User: The surface to be covered is a mostly greasy patch on the DUF2917 domain-containing protein from Azovibrio restrictus. Leucines, a phenylalanine and a tryptophan sit on its strands, with an arginine and a lysine among them, and a loop carrying a glutamate lies at the edge. The binder is a nanobody, numbered straight along its chain.
Target sequence: MKTLSFTLEHGKLLRLEGAQAWEVRCQGGALMLSGPWPLGDVELHPGQSCTLPTAGLVLAEAWGASRLSLAPPADQPLRRSFAAAHVFQCS
Starting binder sequence: QVQLQESGGGLVQAGGSLRLSCAASGNPSSISLMGWYRQAPGKEREFVAAILNVEGTSYADSVKGRFTISRDNAKNTVYLQMNSLKPEDTAVYYCASMLANYWGQGTQVTVSS

This is the structural model for those sequences.
Amino acid sequence: MKTLSFTLEHGKLLRLEGAQAWEVRCQGGALMLSGPWPLGDVELHPGQSCTLPTAGLVLAEAWGASRLSLAPPADQPLRRSFAAAHVFQCS
Amino acid sequence: QVQLQESGGGLVQAGGSLRLSCAASGNPSSISLMGWYRQAPGKEREFVAAILNVEGTSYADSVKGRFTISRDNAKNTVYLQMNSLKPEDTAVYYCASMLANYWGQGTQVTVSS
């Protein structure tokens, strides 16, 4: 699977469940992510990303008209390292 | 546990239209990111279109302007409207729950010249 890009209107609420190790990247607007520990609440501005540390329900809310990309885990060759190192990796 | 059932495939002449349906049952959270892929004989499966649970869409360049993905959340059903069909669109079309990495059995679309 390849990286997918989407546009969301202000206030749209995306439900991501089962997306552990997927990368969410903000490309425009702003995204408020919330989910179970260790994710908690994370705000993404353009250029910032977060590799999801949980397979639980993550909510992503668009603040303003927003653009995002979703990248599947198949782009991450060091799975054990990512599981240990990416609990809070947002950039 | 999740079941995806494609329908709407068939034989159509070039320039024609078809609408594919994908009915999802089982775990509703697995339908947050739904998509269509296709595989022609002797080729790798390729991405066609994807839709979020909030109407965000993504398309392969080869189908933009001709295909439209949509969903009816009350019915847990995803649609692919295919217009201006070409012989090179001939393939088995698969519905996918992309976060669950789960695929349907596929429906054949054949476009005659």
How does the binder sit on that patch before anything changes?

Expert: Its third loop reaches the greasy centre: binder M98 lies on target M1 and L4, and binder L99 on target L16, A19 and W22. Binder L33 covers L4, F6 and W22, while binder L52 covers F6 and L14. At the edge, binder S29 hydrogen-bonds to E17 and binder S32 to the backbone of R15. All of this is computed, not measured: the structures come from a prediction model, and each effect comes from comparing how that model rates the interfaces. Whether any of these designs really binds is unknown.

User: The first candidate carries three mutations, S29F, L99F and A100L. Would they likely compromise the hold of the binder on the target?

Expert: Unlikely; the hold is predicted to tighten, so all three join the template. F99 keeps L99's contacts with L16, A19 and W22 and adds G18. L100 lightly touches G18, where A100 had no steady contact. F29, however, loses the serine's hydrogen bond to E17 and only grazes R15 and E17. The larger greasy side chains in the third loop plausibly help, but the three arrive together, so none can be credited alone.

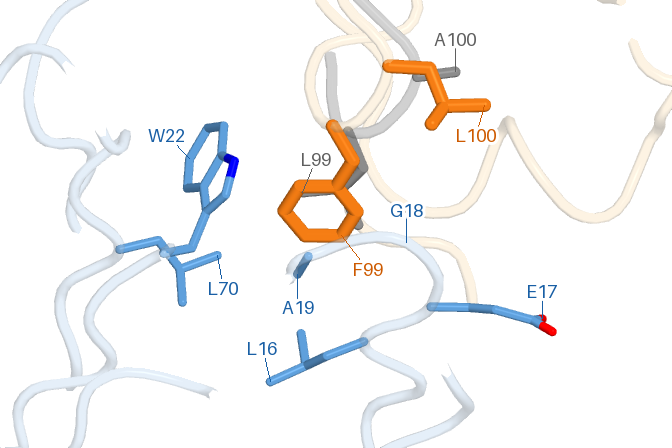
L99F and A100L near target residues L16, E17, G18, A19, W22 and L70, with the old side chains in gray, the new ones in orange and the target in blue. Throughout, dashed lines are the polar contacts of just the one model drawn; some don't hold up in repeat predictions, and the text doesn't count them.

User: Next is S32W, in the first loop. Is this variant an improvement over the running best for binding the target?

Expert: No, it's a predicted step backward, and S32 stays. In the template S32 lightly touches R15 and E17. W32 lies more firmly on R15, but binder N53 loses its own contact with that arginine. A likely reason is size: a bulky ring at this charged edge seems to gain one contact at a neighbour's expense.

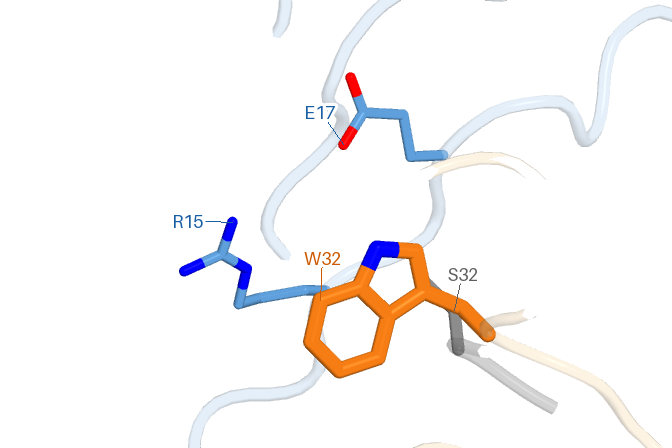
S32W beside target residues R15 and E17.

User: What does L52W, in the second loop, do to the binder's affinity for the target?

Expert: It lowers it, by prediction, so the template keeps L52. The contacts alone would suggest otherwise. L52 covers F6 and L14; W52 keeps both, adds L16, L68 and L70, and hydrogen-bonds to the backbone of R15. Binder N53 moves from R15 to L14. The contact list doesn't explain the loss, though the strain of fitting so large a side chain is one possibility.

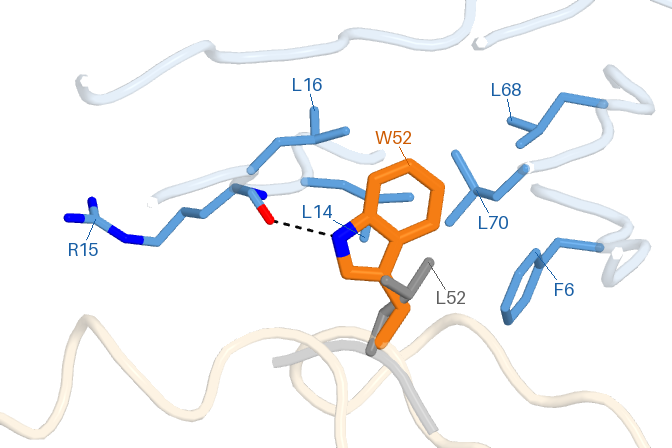
L52W among target residues F6, L14, R15, L16, L68 and L70.

User: Relative to the running best, would L33R be expected to raise or lower binding to the target?

Expert: Lower it, most likely, and by a large margin; the mutation is dropped. L33 rests on W22 in the template, with L4 and F6 nearby. With R33 the model can't settle on a trustworthy arrangement, so there are no new contacts to interpret. The probable problem is a positive charge placed against a greasy surface.

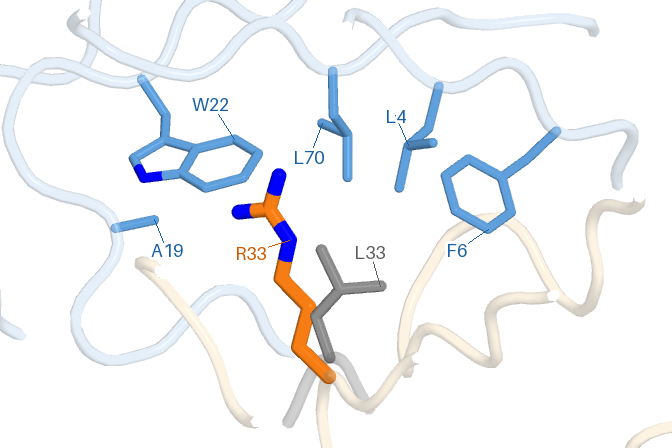
L33R laid onto the earlier design's pose, near target residues L4, F6, A19, W22 and L70.

User: Now M98I, in the third loop. Up, down, or flat: binding after this mutation?

Expert: Up, according to the prediction, and I98 enters the template. M98 covers M1 and L4; I98 keeps M1 and exchanges L4 for W22. Nearby, binder I31 gains contact with E17 while L33 gives up W22. The new side chain is still greasy but more compact, which may suit this spot better.

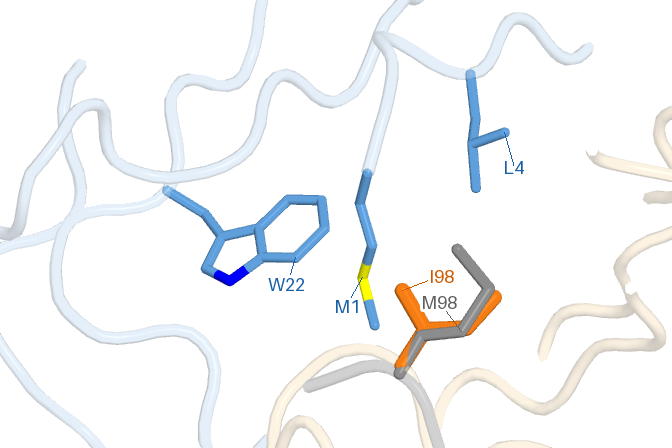
M98I beside target residues M1, L4 and W22.

User: Would A50S, a small change in the second loop, likely compromise the hold of the binder on the target?

Expert: Yes, it is predicted to compromise it, so A50 remains. Both A50 and S50 graze L4 and F6. Other residues even gain: S32 hydrogen-bonds to the backbone of R15, L33 reaches L4 and L52 reaches L16. Binder I31 does lose E17. Those changes don't account for the result; a polar hydroxyl facing greasy L4 and F6 may carry a cost that a contact list misses.

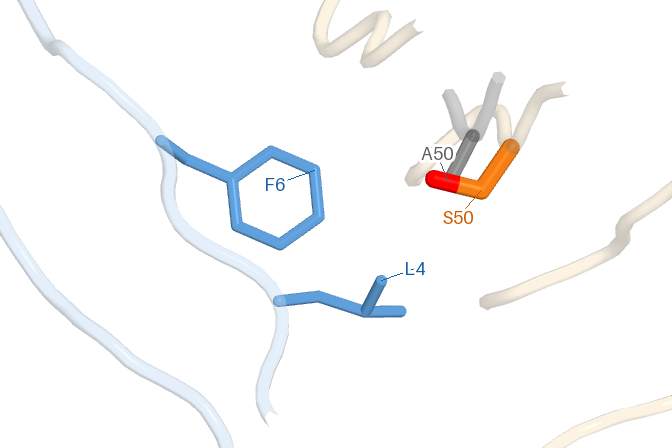
A50S beside target residues L4 and F6.

User: F29S puts the original serine back in the first loop. Is it an improvement over the running best for binding the target?

Expert: Yes, a predicted improvement, and S29 returns to the template. F29 has no steady target contact by this stage, whereas S29 lightly touches R15 and E17. Around it, S32 gains packing on R15 and a hydrogen bond to that residue's backbone, and N53 gains a hydrogen bond to the backbone of L13. I31 loses E17. The inference is that a greasy ring earns little beside charged residues. It also suggests that S29F was not what made the first candidate better, although I98 has joined since.

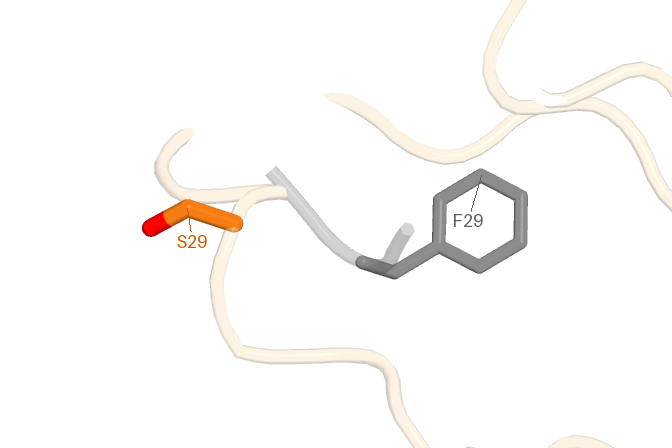
F29S, with the old binder laid onto the new pose and no target residue close enough to be drawn.

User: What does S30G, right next door, do to the binder's affinity for the target?

Expert: It lowers it, in the model's estimate, and S30 stays. S30 touches E17 only lightly, and G30, with no side chain, touches nothing steadily. Binder S32 turns from R15 to E17. The lost contact is small, so the added flexibility of glycine may matter as well.

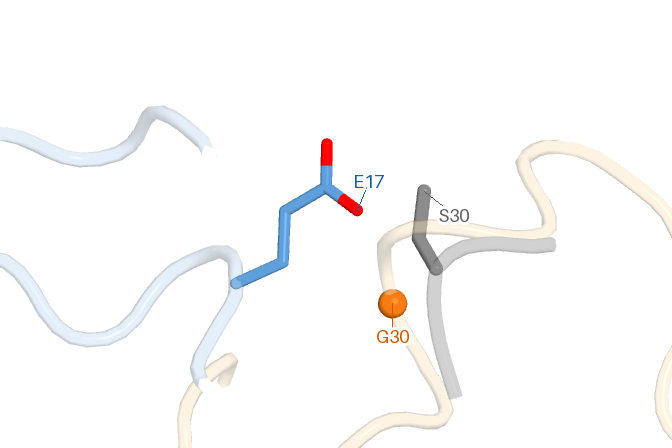
S30G near target residue E17.

User: The next candidate changes three greasy positions at once: L33F, L52I and I98V. Relative to the running best, would it be expected to raise or lower binding to the target?

Expert: Lower it, most likely, and heavily; none of the three is kept. F33 extends the contact from F6 alone to L4, F6, W22 and L70. I52 still covers F6 and L14, and V98 still covers M1 and W22. The losses are elsewhere: S32 gives up its packing on R15 and its hydrogen bond to the backbone of E17, and A50 comes away from F6. The altered shapes may disturb their neighbours, but the blame can't be divided among the three.

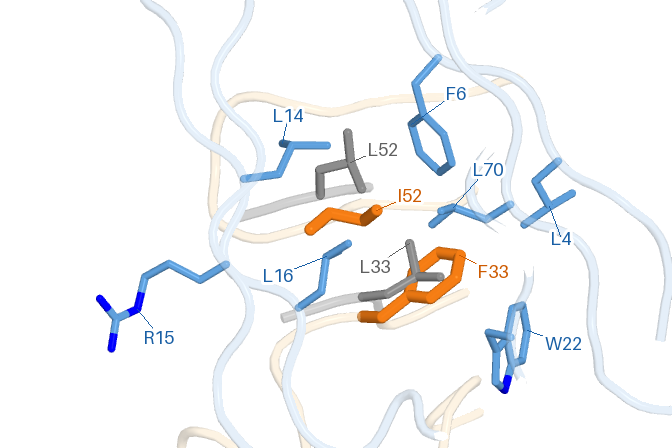
L33F and L52I near target residues L4, F6, L14, R15, L16, W22 and L70.

User: Take L33I by itself, then. Up, down, or flat: binding after this mutation?

Expert: Down, and sharply, by prediction, so L33 is retained. L33 packs against F6, while I33 only grazes F6 and L70. S32 also loses its hydrogen bond to the backbone of E17, and binder W103 loses M1. Isoleucine is as greasy as leucine but branches differently, so shape is the likelier issue here.

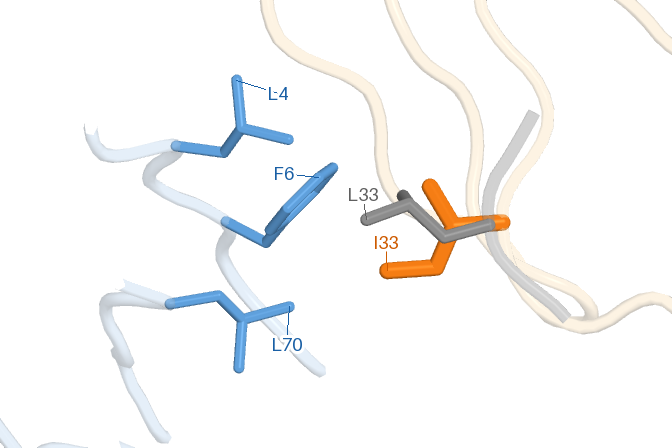
L33I near target residues L4, F6 and L70.

User: Would N53G, in the second loop, likely compromise the hold of the binder on the target?

Expert: Yes, that is the prediction, and N53 stays in the template. N53 hydrogen-bonds to the backbone of L13 and R15 and packs on L14 and R15. G53 has no side chain to do any of this and makes no steady contact. L52 gains L16, but S32 loses its packing on R15. The missing polar side chain is the probable cause.

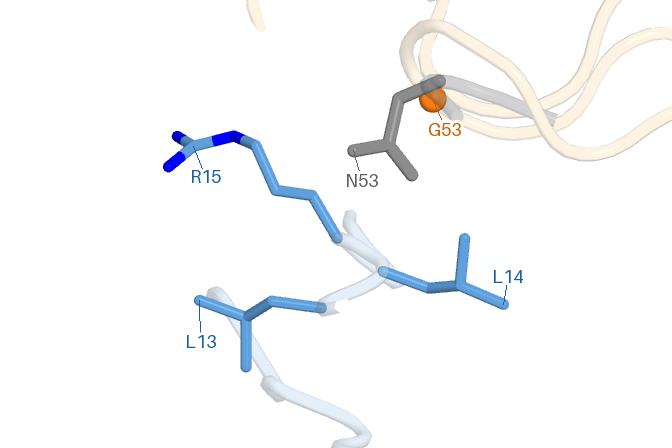
N53G near target residues L13, L14 and R15.

User: P28T lies at the start of the first loop. Is this variant an improvement over the running best for binding the target?

Expert: No, it's a step backward in the predictions, and P28 remains. Neither P28 nor T28 has a steady target contact. The one recorded change is that binder W103 loses M1, which hardly explains the result. Proline is stiffer than threonine, so a change in the loop's shape is possible, but that is a guess.

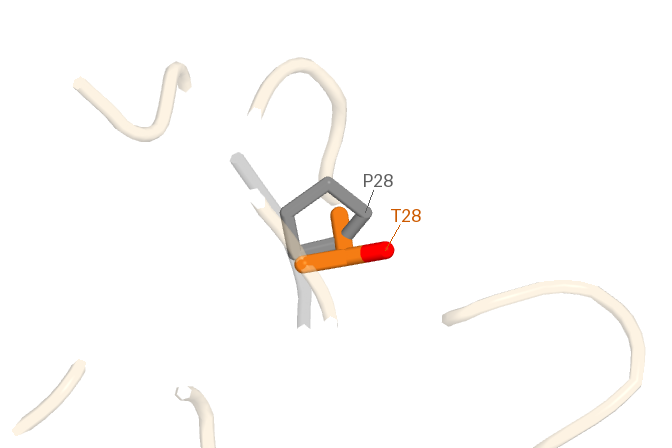
P28T, with no target residue close enough to be drawn.

User: What does I98Y do to the binder's affinity for the target?

Expert: It lowers it a great deal, by prediction, and I98 is kept. Y98 holds on to M1 and W22 and adds L4. L33 also gains L4, and L52 gains L16. Against that, S32 loses both its packing on R15 and its hydrogen bond to the backbone of E17, and A50 loses F6. The larger, more polar side chain probably fits at its neighbours' expense.

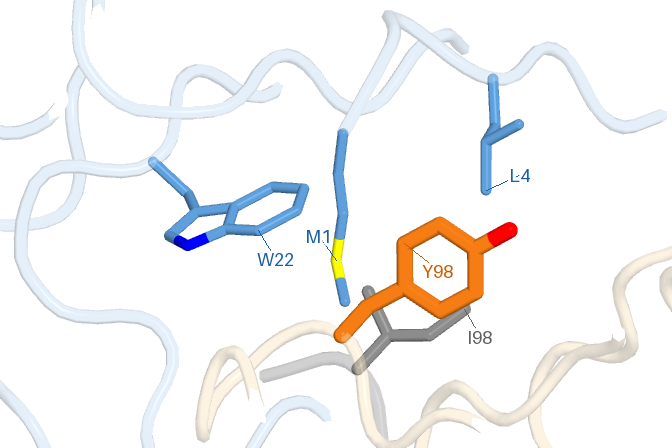
I98Y beside target residues M1, L4 and W22.

User: Relative to the running best, would F99H be expected to raise or lower binding to the target?

Expert: Lower it, most likely, and by a wide margin, so F99 stays. F99 covers L16, G18, A19, W22 and L70. H99 keeps G18, A19 and W22 and hydrogen-bonds to the backbone of E17, but lets go of L16 and L70. L33 gains L4 and W22 and L100 gains G18, while S32 loses R15 and W103 loses M1. Histidine is the more polar ring, which probably suits this greasy site poorly.

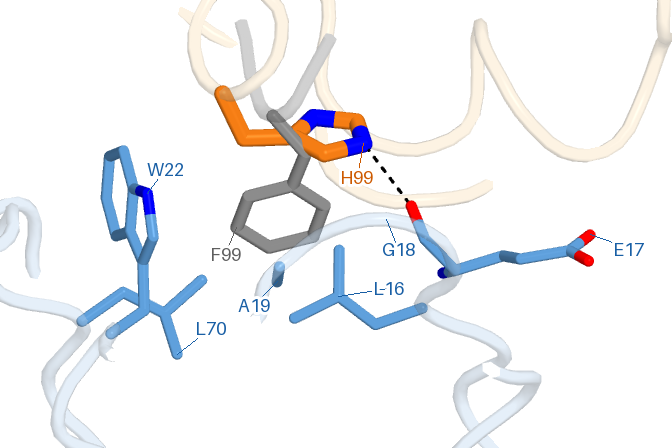
F99H among target residues L16, E17, G18, A19, W22 and L70.

User: S58Y is at the far end of the second loop. Up, down, or flat: binding after this mutation?

Expert: Down, by a large predicted margin; the template keeps S58. S58 hydrogen-bonds to the backbone of S5 and packs on F6. Y58 covers L4, S5 and F6 but gives up that hydrogen bond. Meanwhile A50 loses F6, N53 loses its hydrogen bond to the backbone of L13, and W103 loses M1. Tyrosine is probably too large for a spot that a small polar side chain fills well.

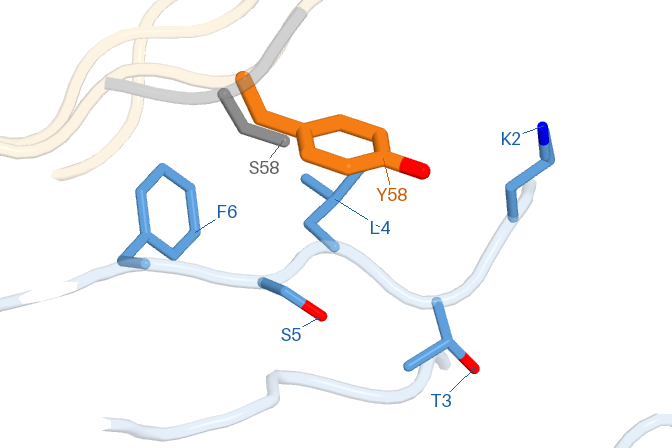
S58Y near target residues K2, T3, L4, S5 and F6.

User: Would S32T, which adds just one methyl group, likely compromise the hold of the binder on the target?

Expert: Yes, it is expected to, and S32 stays. S32 hydrogen-bonds to the backbone of both R15 and E17 and packs on R15. T32 keeps everything at R15 but loses the bond to E17. Binder V54 gains L14, apparently without making up for it. Even a little extra bulk seems unwelcome here.

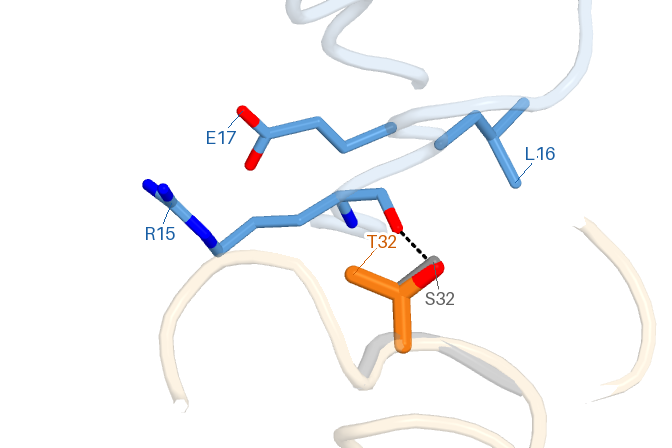
S32T near target residues R15, L16 and E17.

User: G56T gives a second-loop glycine a side chain. Is it an improvement over the running best for binding the target?

Expert: Yes, a predicted improvement, and T56 joins the template. G56 only grazes F6, T7 and L8, whereas T56 packs on F6 and L14. L52 gains L16 and L100 gains G18. Some contacts go: S32 with R15, and both L33 and A50 with F6. A modest side chain probably covers greasy surface that glycine leaves open.

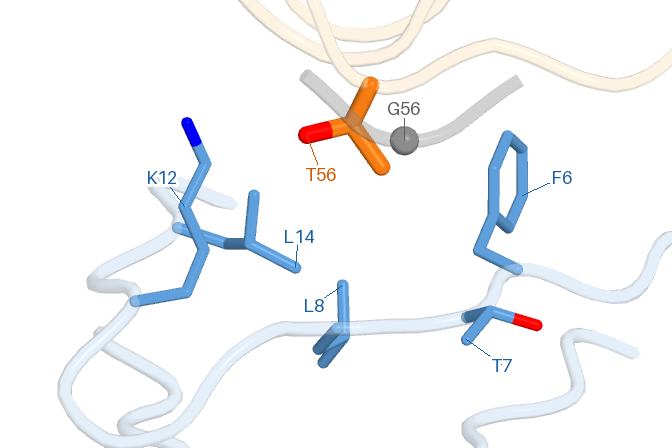
G56T near target residues F6, T7, L8, K12 and L14.

User: What does T57I, beside it, do to the binder's affinity for the target?

Expert: It lowers it substantially, by prediction, so T57 stays. T57 and I57 both graze F6, so the position itself shows little change. The damage appears at N53, which loses its packing on L14 and R15 and its hydrogen bond to the backbone of R15. The greasier side chain may unsettle the loop, though the contacts don't show how.

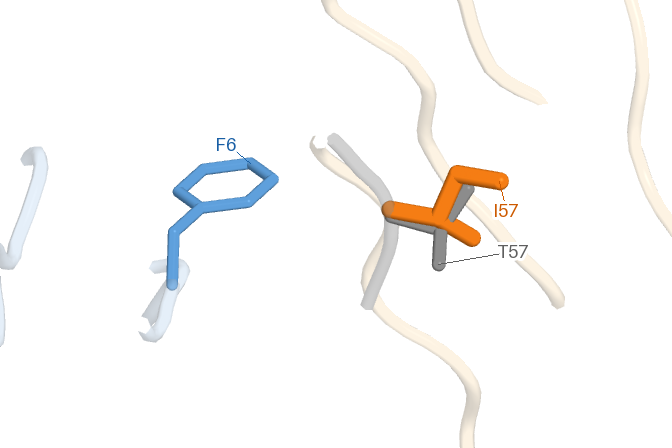
T57I beside target residue F6.

User: Which design stands as the best overall, and how does it differ from the start?

Expert: It is the template with T56. Compared with the start it carries M98I, L99F, A100L and G56T, with S29 back in place, and it is predicted to bind far better.
Final binder sequence: QVQLQESGGGLVQAGGSLRLSCAASGNPSSISLMGWYRQAPGKEREFVAAILNVETTSYADSVKGRFTISRDNAKNTVYLQMNSLKPEDTAVYYCASIFLNYWGQGTQVTVSS

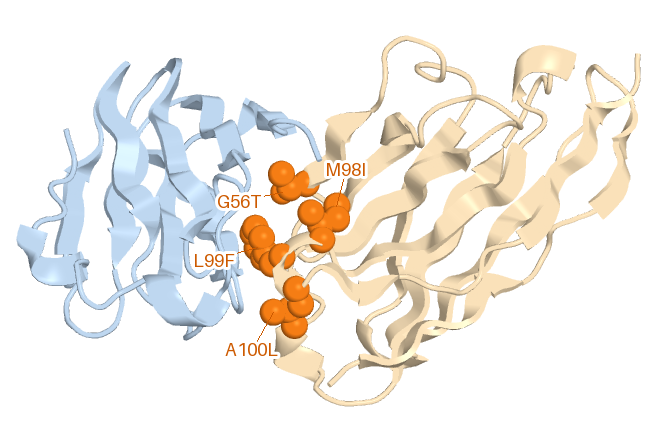
The whole final complex, with the target in pale blue, the binder in pale orange and the side chains that differ from the start as orange spheres.

User: So what does this target want from a binder?

Expert: The predictions favor a greasy core with small polar side chains around it. At the core, position 33 wants leucine: arginine and isoleucine each cost a lot, and phenylalanine fared badly in a combined candidate. Position 98 favors isoleucine over methionine or the much larger tyrosine. Phenylalanine suits position 99, covering L16, G18, A19, W22 and L70, and is strongly preferred to histidine. Its gain over leucine came alongside other mutations, as did that of L100, which now packs on G18. L52 covers F6, L14 and L16, and tryptophan there is no help despite its extra contacts.

Around the core, N53 holds L14 and R15, S32 bonds to the backbone of E17, and S58 bonds to the backbone of S5. These positions favor compact polar side chains; glycine at 53 and larger residues at 32 and 58 all score worse. T56 adds useful cover on F6 and L14. Binder E55 forms a salt bridge with K12 in the final model, a sensible pairing of charges, though no candidate tests it.

What to avoid, then, is charge against the greasy centre, bulk at the serine positions, and any trade that wins contacts for one residue by dislodging its neighbours. Several candidates gained contacts and still fared worse, so a longer contact list is not a reliable sign of a better design. P28, S30, A50 and T57 touch the target little or not at all, yet the one substitution tried at each is predicted to hurt, so positions with few contacts deserve care too.